Biochemist: The target is an SRPBCC domain-containing protein from Rhodococcus, with this sequence: MSDVLTQSITIATSPEEVWTLLTTLDAITGWYEEWDEIEHISSVESLKMDFTFRLKNHSKKQEVTCRVVEVDAPRRLSWNEYSDRGSGVRVSFVLAPDGAGSTVLTHSKRTIAAIDNY

The starting binder is a nanobody, numbered sequentially along its chain: QVQLQESGGGLVQAGGSLRLSCTASGRTLSIVNMGWFRQAPGKEREFVATVFLYGGSTDYADSVKGRFTISRDNAKNTVYLQMNSLKPEDTAVYYCAAETVTIGRLRFSWDYWGQGTQVTVSS

The two are predicted to dock like this:
């Protein structure tokens, strides 16, 4: 049974503009508070399927490698976060208009089974 | 922490123009929205204009539409309010404000405000 942590926030703008916020790579550590440094691994600067980057938290001495696994602009963005231990976390962002000009952003994390590739 | 500094206020005759500037410093990566509010003596603070920094969408109070234009220079962490066709009723202290978001803590709020700059429009 996977644990799922889900949180929602309303942002007073369109899904397209929230999408631009989420996909501006150099801005991620401004709003994604858990991490204080991002390192681009992929040479392509667009957030697309299989795009890979690293996130670091210096005070906790944690790092994860992230791979984009879902892109449905401007509605859904997901990546998997992998640590040294083999277990992964799927992080998802789902955007829905609220009918009044704002966007409900749902952020979720789900532990995923580690699939070691030999 | 974010600090905001306004400039550009002053005295101007009705029908004139002014341009206000607001520069953000400190931890600016969390800022997603910037705007202007104003407060005339004896009145409540009122919304004037905003710009979303990740797409450029703008919004204006009805009383200033067509006369005021908000714009931004992200490289300078600065927003501008171009105020044209000024009227005596535009006389107020104008405040710059910044809205931040932190998704891990689910915060989105106008947390940061400047000190204000006086705009006086004479007849």
């Amino acid at each position: 049974m996977s644990d799922v942590l889900t949180q929602s926030i309303t942002i007073a703008t369109s899904p397209e503009e929230v999408w631009t916020l989420l996909t501006t790579l150099d801005a991620i550590t401004g709003w994604y508070e858990e991490w204080d440094e991002i390192e681009h691994i992929s040479s392509v600067e667009s957030l697309k399927m299989d795009f890979t980057f690293r996130l670091k938290n210096h005070s906790k001495k944690q790092e994860v490698t992230c791979r984009v696994v879902e892109v449905d602009a401007p509605r859904r963005l997901s990546w998997n976060e992998y640590s040294d231990r083999g277990s992964g976390v799927r992080v998802s962002f789902v955007l829905a208009p609220d009918g009044a000009g704002s966007t409900v952003l749902t952020h979720s994390k789900r532990t995923i089974a580690a699939i070691d590739n030999y | 922490q974010v600090q905001l500094q306004e400039s550009g206020g002053g005295l101007v005759q009705a029908g004139g123009s002014l341009r206000l500037s607001c520069t953000a410093s400190g931890r600016t990566l969390s800022i997603v929205n910037m705007g202007w509010f104003r407060q005339a003596p004896g009145k409540e603070r009122e919304f004037v204009a905003t710009v979303f920094l990740y797409g450029g969408s703008t919004d204006y109070a009805d009383s200033v539409k067509g006369r005021f234009t908000i714009s931004r220079d992200n490289a300078k962490n600065t927003v501008y309010l171009q105020m044209n066709s000024l009227k005596p009723e535009d006389t107020a202290v104008y405040y710059c404000a910044a809205e931040t978001v932190t998704i891990g803590r689910l915060r989105f709020s106008w947390d940061y405000w400047g000190q204000g700059t006086q705009v006086t429009v004479s007849s």

Where do they meet?

Structural biologist: The binder's CDR2 lies against the target's helical stretch around E17, T20 and L21. CDR3 reaches the target's strand residues I9, I11 and H107, along with W31 and the loop at E33. These structures, and every gain or loss in binding, are computational estimates, not measurements.

Biochemist: Take G104R in CDR3, where the glycine only grazes target Q7. Is the mutant predicted to bind less well?

Structural biologist: No, better binding is predicted, making this the best design so far. The arginine lies against target E34 and forms a backbone hydrogen bond to E33. A long, positive side chain plausibly suits that acidic loop.

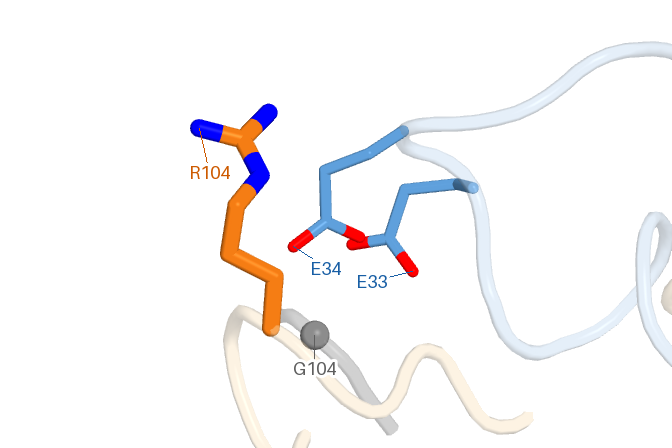
G104R beside target E33 and E34, with the old side chain gray, the new one orange and target residues blue. Here and below, any dashes link polar atoms that lie close in one sampled model; a bond that most other predictions lack is treated as absent in the text.

Biochemist: In CDR2, F52 rests on target T13 and E17. What is expected of F52Y?

Structural biologist: Binding is expected to be much impaired. The mutant cannot be placed reliably on the target; perhaps there is no room for the hydroxyl.

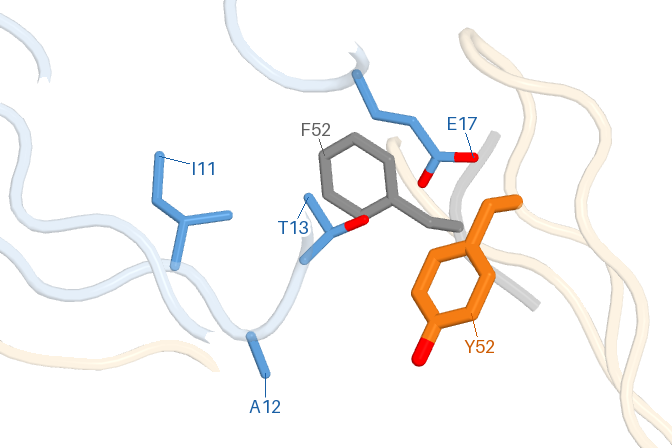
F52Y with target I11, T13 and E17.

Biochemist: Nearby, Y54 covers target T20, L21, T24 and A27. Does the binder attach better after Y54R?

Structural biologist: No, far less well in the prediction, and its position becomes uncertain. That uncharged patch probably prefers a flat ring to a flexible, charged chain.

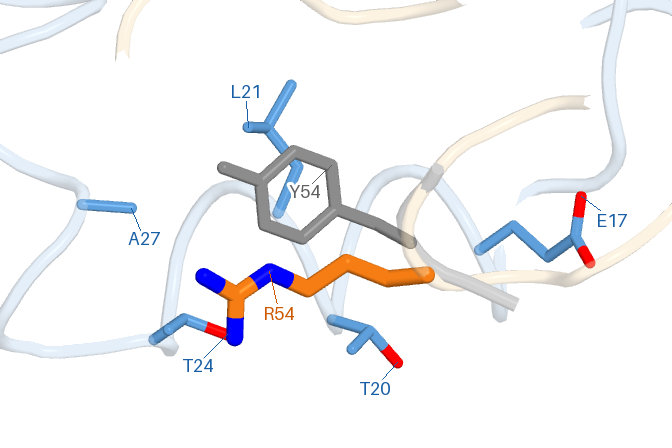
Y54R laid onto the earlier design's pose, near target T20, L21, T24 and A27.

Biochemist: F108 in CDR3 contacts target I9. True or false: F108Y weakens predicted binding.

Structural biologist: False; predicted binding improves, and we keep it. The tyrosine spans target I9 and I11. Binder V101 also meets I11 and R104 forms a salt bridge with target E34, although binder L106 leaves Q7 and I9. Better coverage of the hydrophobic strand may explain the gain.

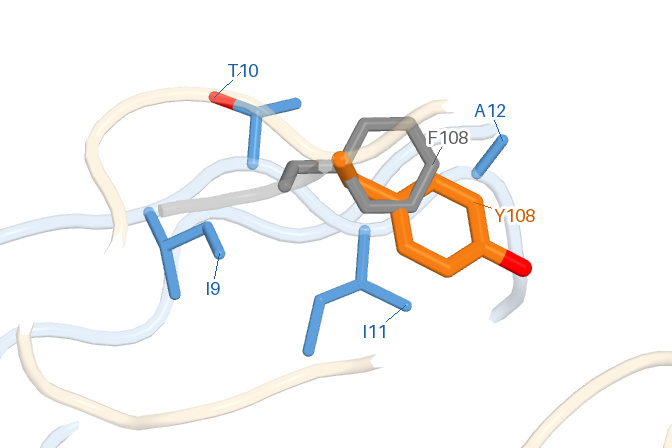
F108Y with target I9, I11 and A12.

Biochemist: Its neighbor R107 just brushes target I9. Does R107Y push predicted affinity up or down?

Structural biologist: Down, by the prediction. The tyrosine finds no lasting contact, and the salt bridge from R104 to target E34 disappears, so the cost may be indirect.

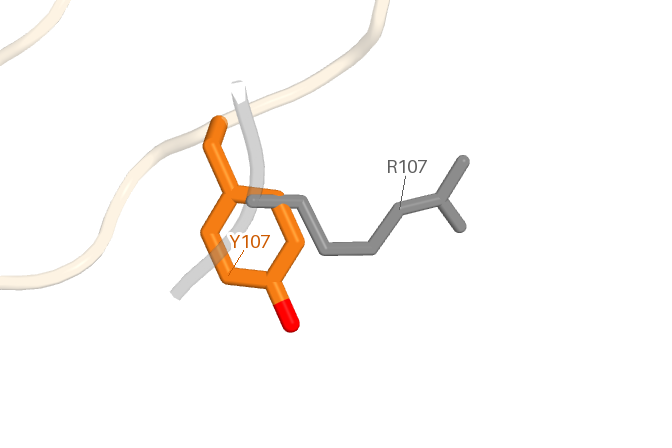
R107Y, with no target residue close enough to draw.

Biochemist: Binder F52 now touches target I11, T13 and E17. Claim: in this background, F52Y improves on the best design so far.

Structural biologist: Disagree; modelled binding is again far worse, with no dependable placement. The position seems to need a ring without a polar tip.

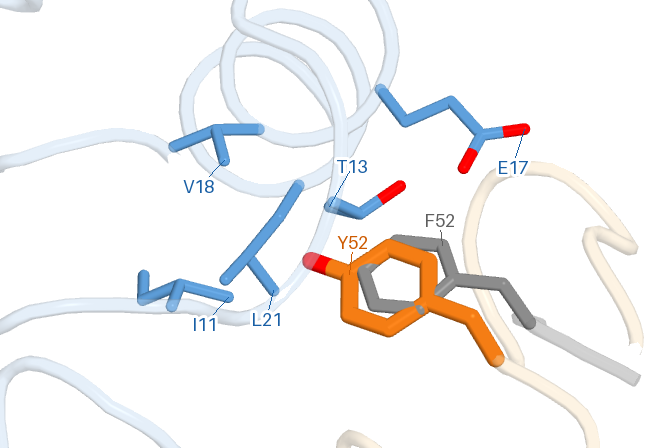
F52Y with target I11, T13, E17 and L21.

Biochemist: Binder R104 leans on target E33 and pairs with E34. Is R104Y expected to bind less well?

Structural biologist: Yes, it is predicted to bind less well. The tyrosine touches target Q7, E33 and E34 and hydrogen-bonds to E34, but the salt bridge is gone. A rigid ring may fit this loop less well than a flexible polar chain.

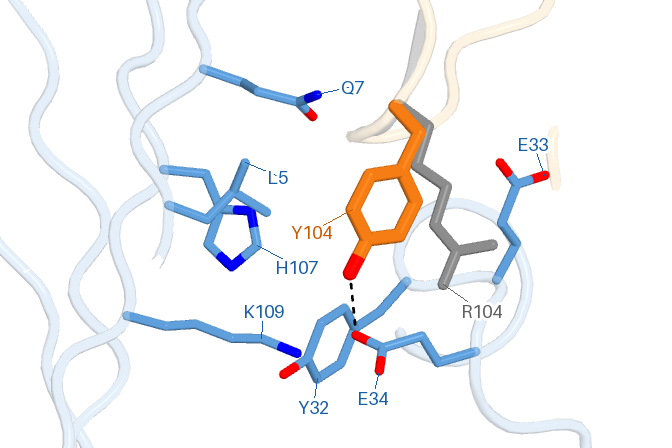
R104Y with target Q7, E33 and E34.

Biochemist: S57 in CDR2 hydrogen-bonds to target E17 through both backbone and side chain. Give me the expected outcome of S57R.

Structural biologist: Predicted binding is far weaker, with no trustworthy arrangement of the complex. Despite its complementary charge, arginine probably cannot reproduce serine's close grip on the glutamate.

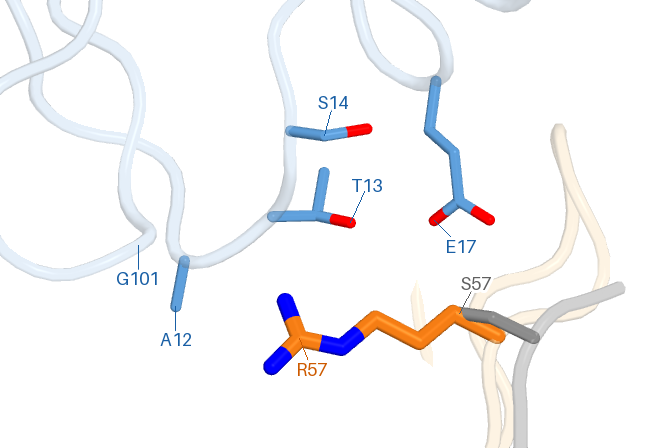
S57R with target T13, S14 and E17.

Biochemist: Does the binder attach better after Y54F, which alters the ring lying on target T20, L21, T24 and A27?

Structural biologist: No, it is predicted to attach less well. Phenylalanine covers the same residues and adds a backbone hydrogen bond to T20, while binder Y108 loses target I11. The local contacts don't explain the hydroxyl's value.

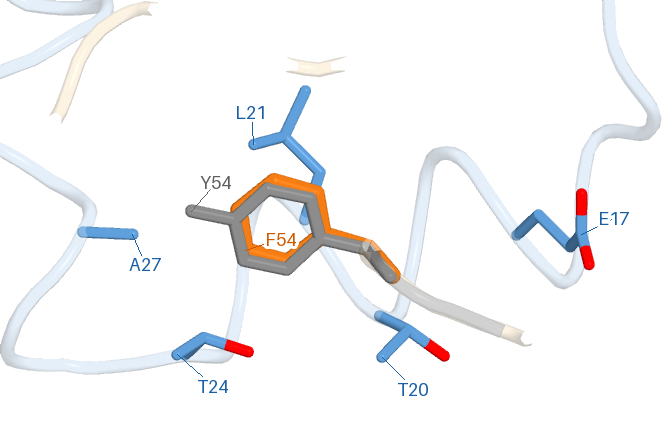
Y54F with target T20, L21, T24 and A27.

Biochemist: L29 in CDR1 skims target D26, A27, T29 and G30. True or false: L29I weakens modelled binding.

Structural biologist: True, and severely in the prediction, which no longer settles on a binding position. Such light contacts don't account for that; branching near the backbone might disturb CDR1.

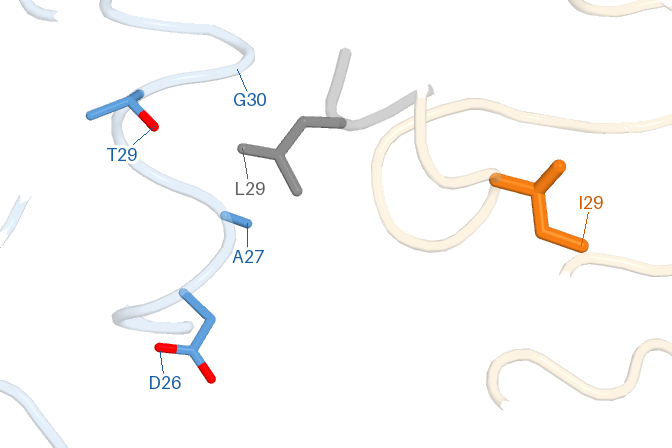
L29I laid onto the earlier design's pose, near target D26, A27, T29 and G30.

Biochemist: T102 in CDR3 sits against target E33 and hydrogen-bonds to it. Does T102V move the expected affinity up or down?

Structural biologist: Sharply down, as computed, leaving the pose in doubt. Valine has threonine's shape without the hydroxyl, which the glutamate presumably needs as a partner.

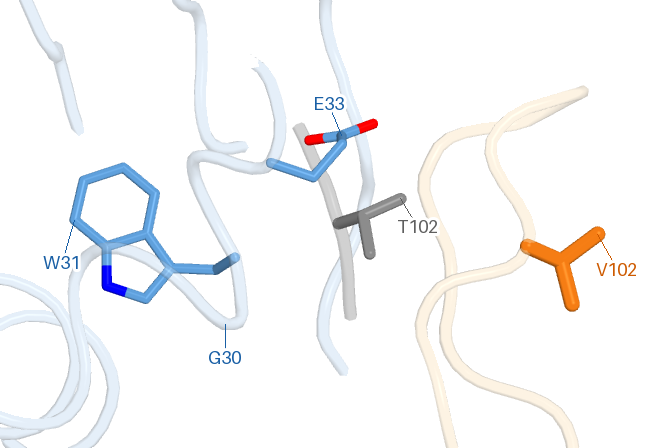
T102V laid onto the earlier design's pose, near target G30, W31 and E33.

Biochemist: Binder V101 touches target I11. Claim: V101L makes a better binder.

Structural biologist: Agree, it is predicted to bind better, and it joins G104R and F108Y. Leucine reaches target I9 and W31 as well as I11, probably filling hydrophobic space that valine leaves open.

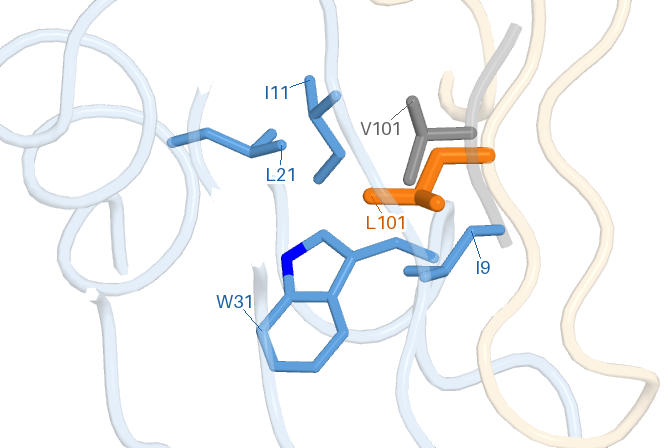
V101L with target I9, I11 and W31.

Biochemist: Binder R105 makes only glancing contact with target E33. Is R105I predicted to bind less well?

Structural biologist: Yes, that is the expectation. Isoleucine touches E33 just as lightly, so contacts say little. Losing a positive charge near the acidic loop may matter.

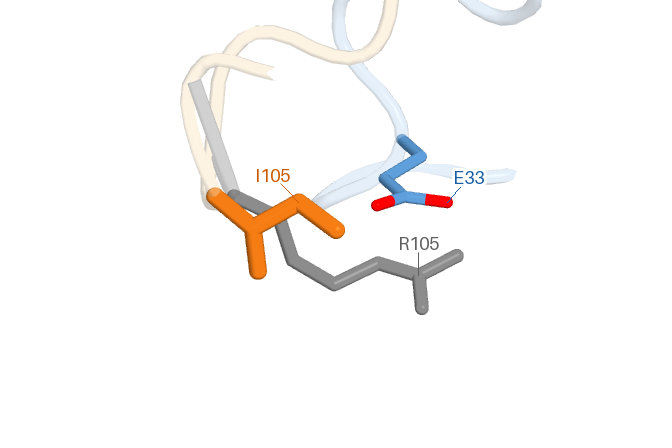
R105I beside target E33.

Biochemist: Binder I103 nestles among target W31, Y32, L105 and H107, with a backbone-to-backbone hydrogen bond to W31. What is expected of I103D?

Structural biologist: Computed binding is much impaired. Aspartate keeps that bond and adds one to the backbone of target E33, but stops packing against W31 and L105. Binder G56 also loses its bond to target E17, and L101 loses I11. Burying a charge in this largely hydrophobic pocket is probably costly.

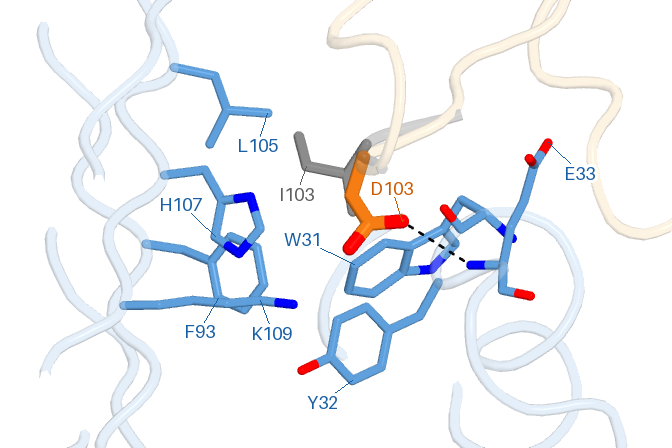
I103D with target W31, Y32, E33, L105 and H107.

Biochemist: In the best design so far, R104 simply rests against target E34. Does the binder attach better after R104Q?

Structural biologist: Yes, it is predicted to, so glutamine replaces arginine from here on. It lies along target Y32, E33 and E34, hydrogen-bonding to the backbone of both glutamates and to the E34 side chain. Binder R105 also settles against E33. A well-placed amide seems worth more here than a charge.

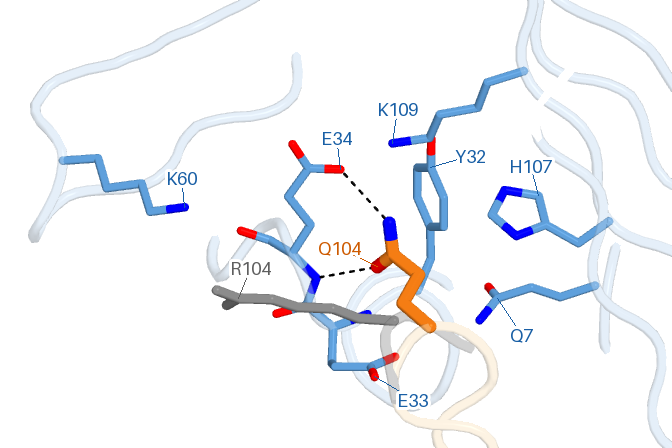
R104Q with target Y32, E33 and E34.

Biochemist: Binder T102 lies against target E33. True or false: T102S weakens predicted binding.

Structural biologist: True, as modelled. Serine hydrogen-bonds to E33 and binder R105 gains a salt bridge with it, but I103, Q104 and R105 lose their backbone bonds to that glutamate. Taken with valine, this suggests that threonine's methyl and hydroxyl both help shape CDR3 around E33.

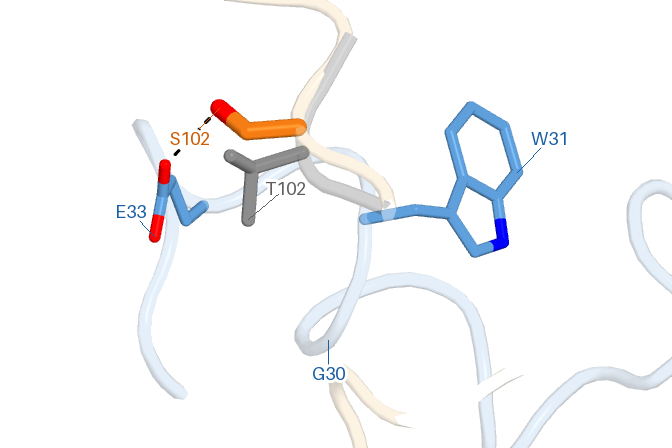
T102S with target G30, W31 and E33.

Biochemist: Binder R105 now rests on target E33 and makes a backbone hydrogen bond to it. Up or down with R105Y?

Structural biologist: Predicted affinity goes down. The tyrosine leaves E33 and scarcely reaches target Q7. Binder Q104 loses target Y32 and its bond to the E33 backbone, and new contacts elsewhere apparently don't compensate. As with isoleucine, an uncharged replacement seems less suited to the acidic loop.

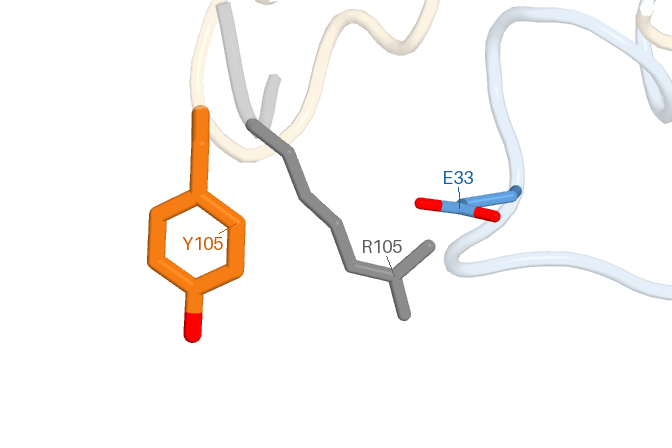
R105Y beside target E33.

Biochemist: G55 in CDR2 lightly touches target E17. Claim: G55Y makes a better binder.

Structural biologist: Disagree; computed binding is far worse. Tyrosine contacts target E16, E17 and T20, but binder G56 and S57 lose their backbone bonds to E17, and Y54 loses T20. The turn probably depends on glycine's small size and flexibility.

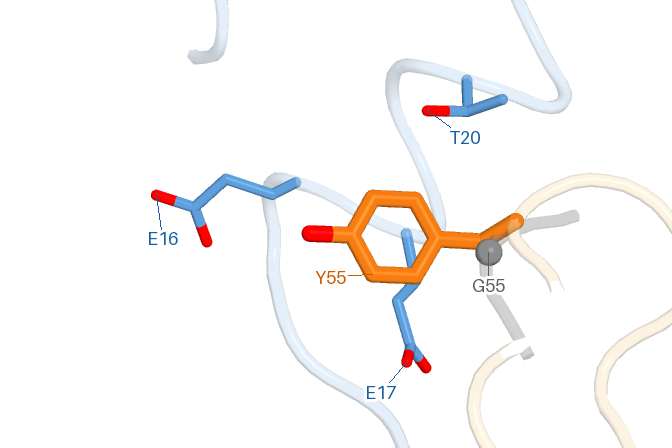
G55Y with target E16, E17 and T20.

Biochemist: Which design is best overall?

Structural biologist: The one carrying V101L+G104Q+F108Y relative to the start. It is predicted to bind far better, with a confidently modelled interface. Its sequence is: QVQLQESGGGLVQAGGSLRLSCTASGRTLSIVNMGWFRQAPGKEREFVATVFLYGGSTDYADSVKGRFTISRDNAKNTVYLQMNSLKPEDTAVYYCAAETLTIQRLRYSWDYWGQGTQVTVSS

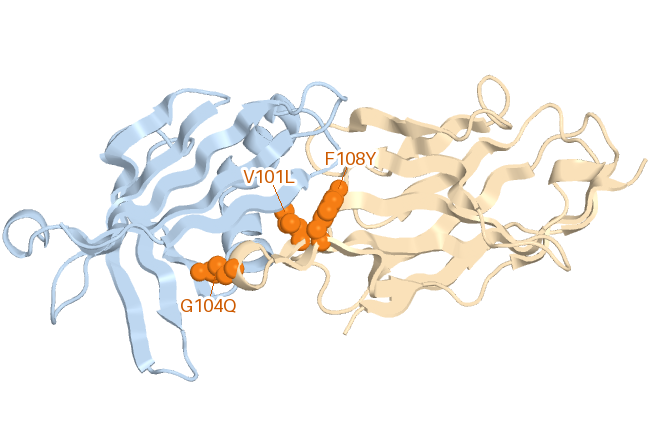
The final complex, with the target pale blue, the binder pale orange and side chains that differ from the start as orange spheres.

Biochemist: So what does this target want from a binder?

Structural biologist: The predictions favor hydrophobic side chains on its nonpolar surface: binder L101 against target I11 and W31, I103 against W31, F93, L105 and H107, and Y108 across I9 and I11, where it also hydrogen-bonds to the A12 backbone.

At the target's acidic E33 and E34 loop, they favor precise hydrogen bonding, with binder T102, Q104 and R105. Along the helix, they favor binder F52 and Y54 as they are, and a compact G55, G56, S57 turn holding target E17. Binder L29 and R107 are also best retained, though their contacts don't show why.

They argue against charge at binder 54 or 103, bulk at 55 or 57, a hydroxyl on F52, and tyrosine at 104, 105 or 107. Extra contacts seem to be a poor trade when they cost the backbone hydrogen bonds to target E17 or E33.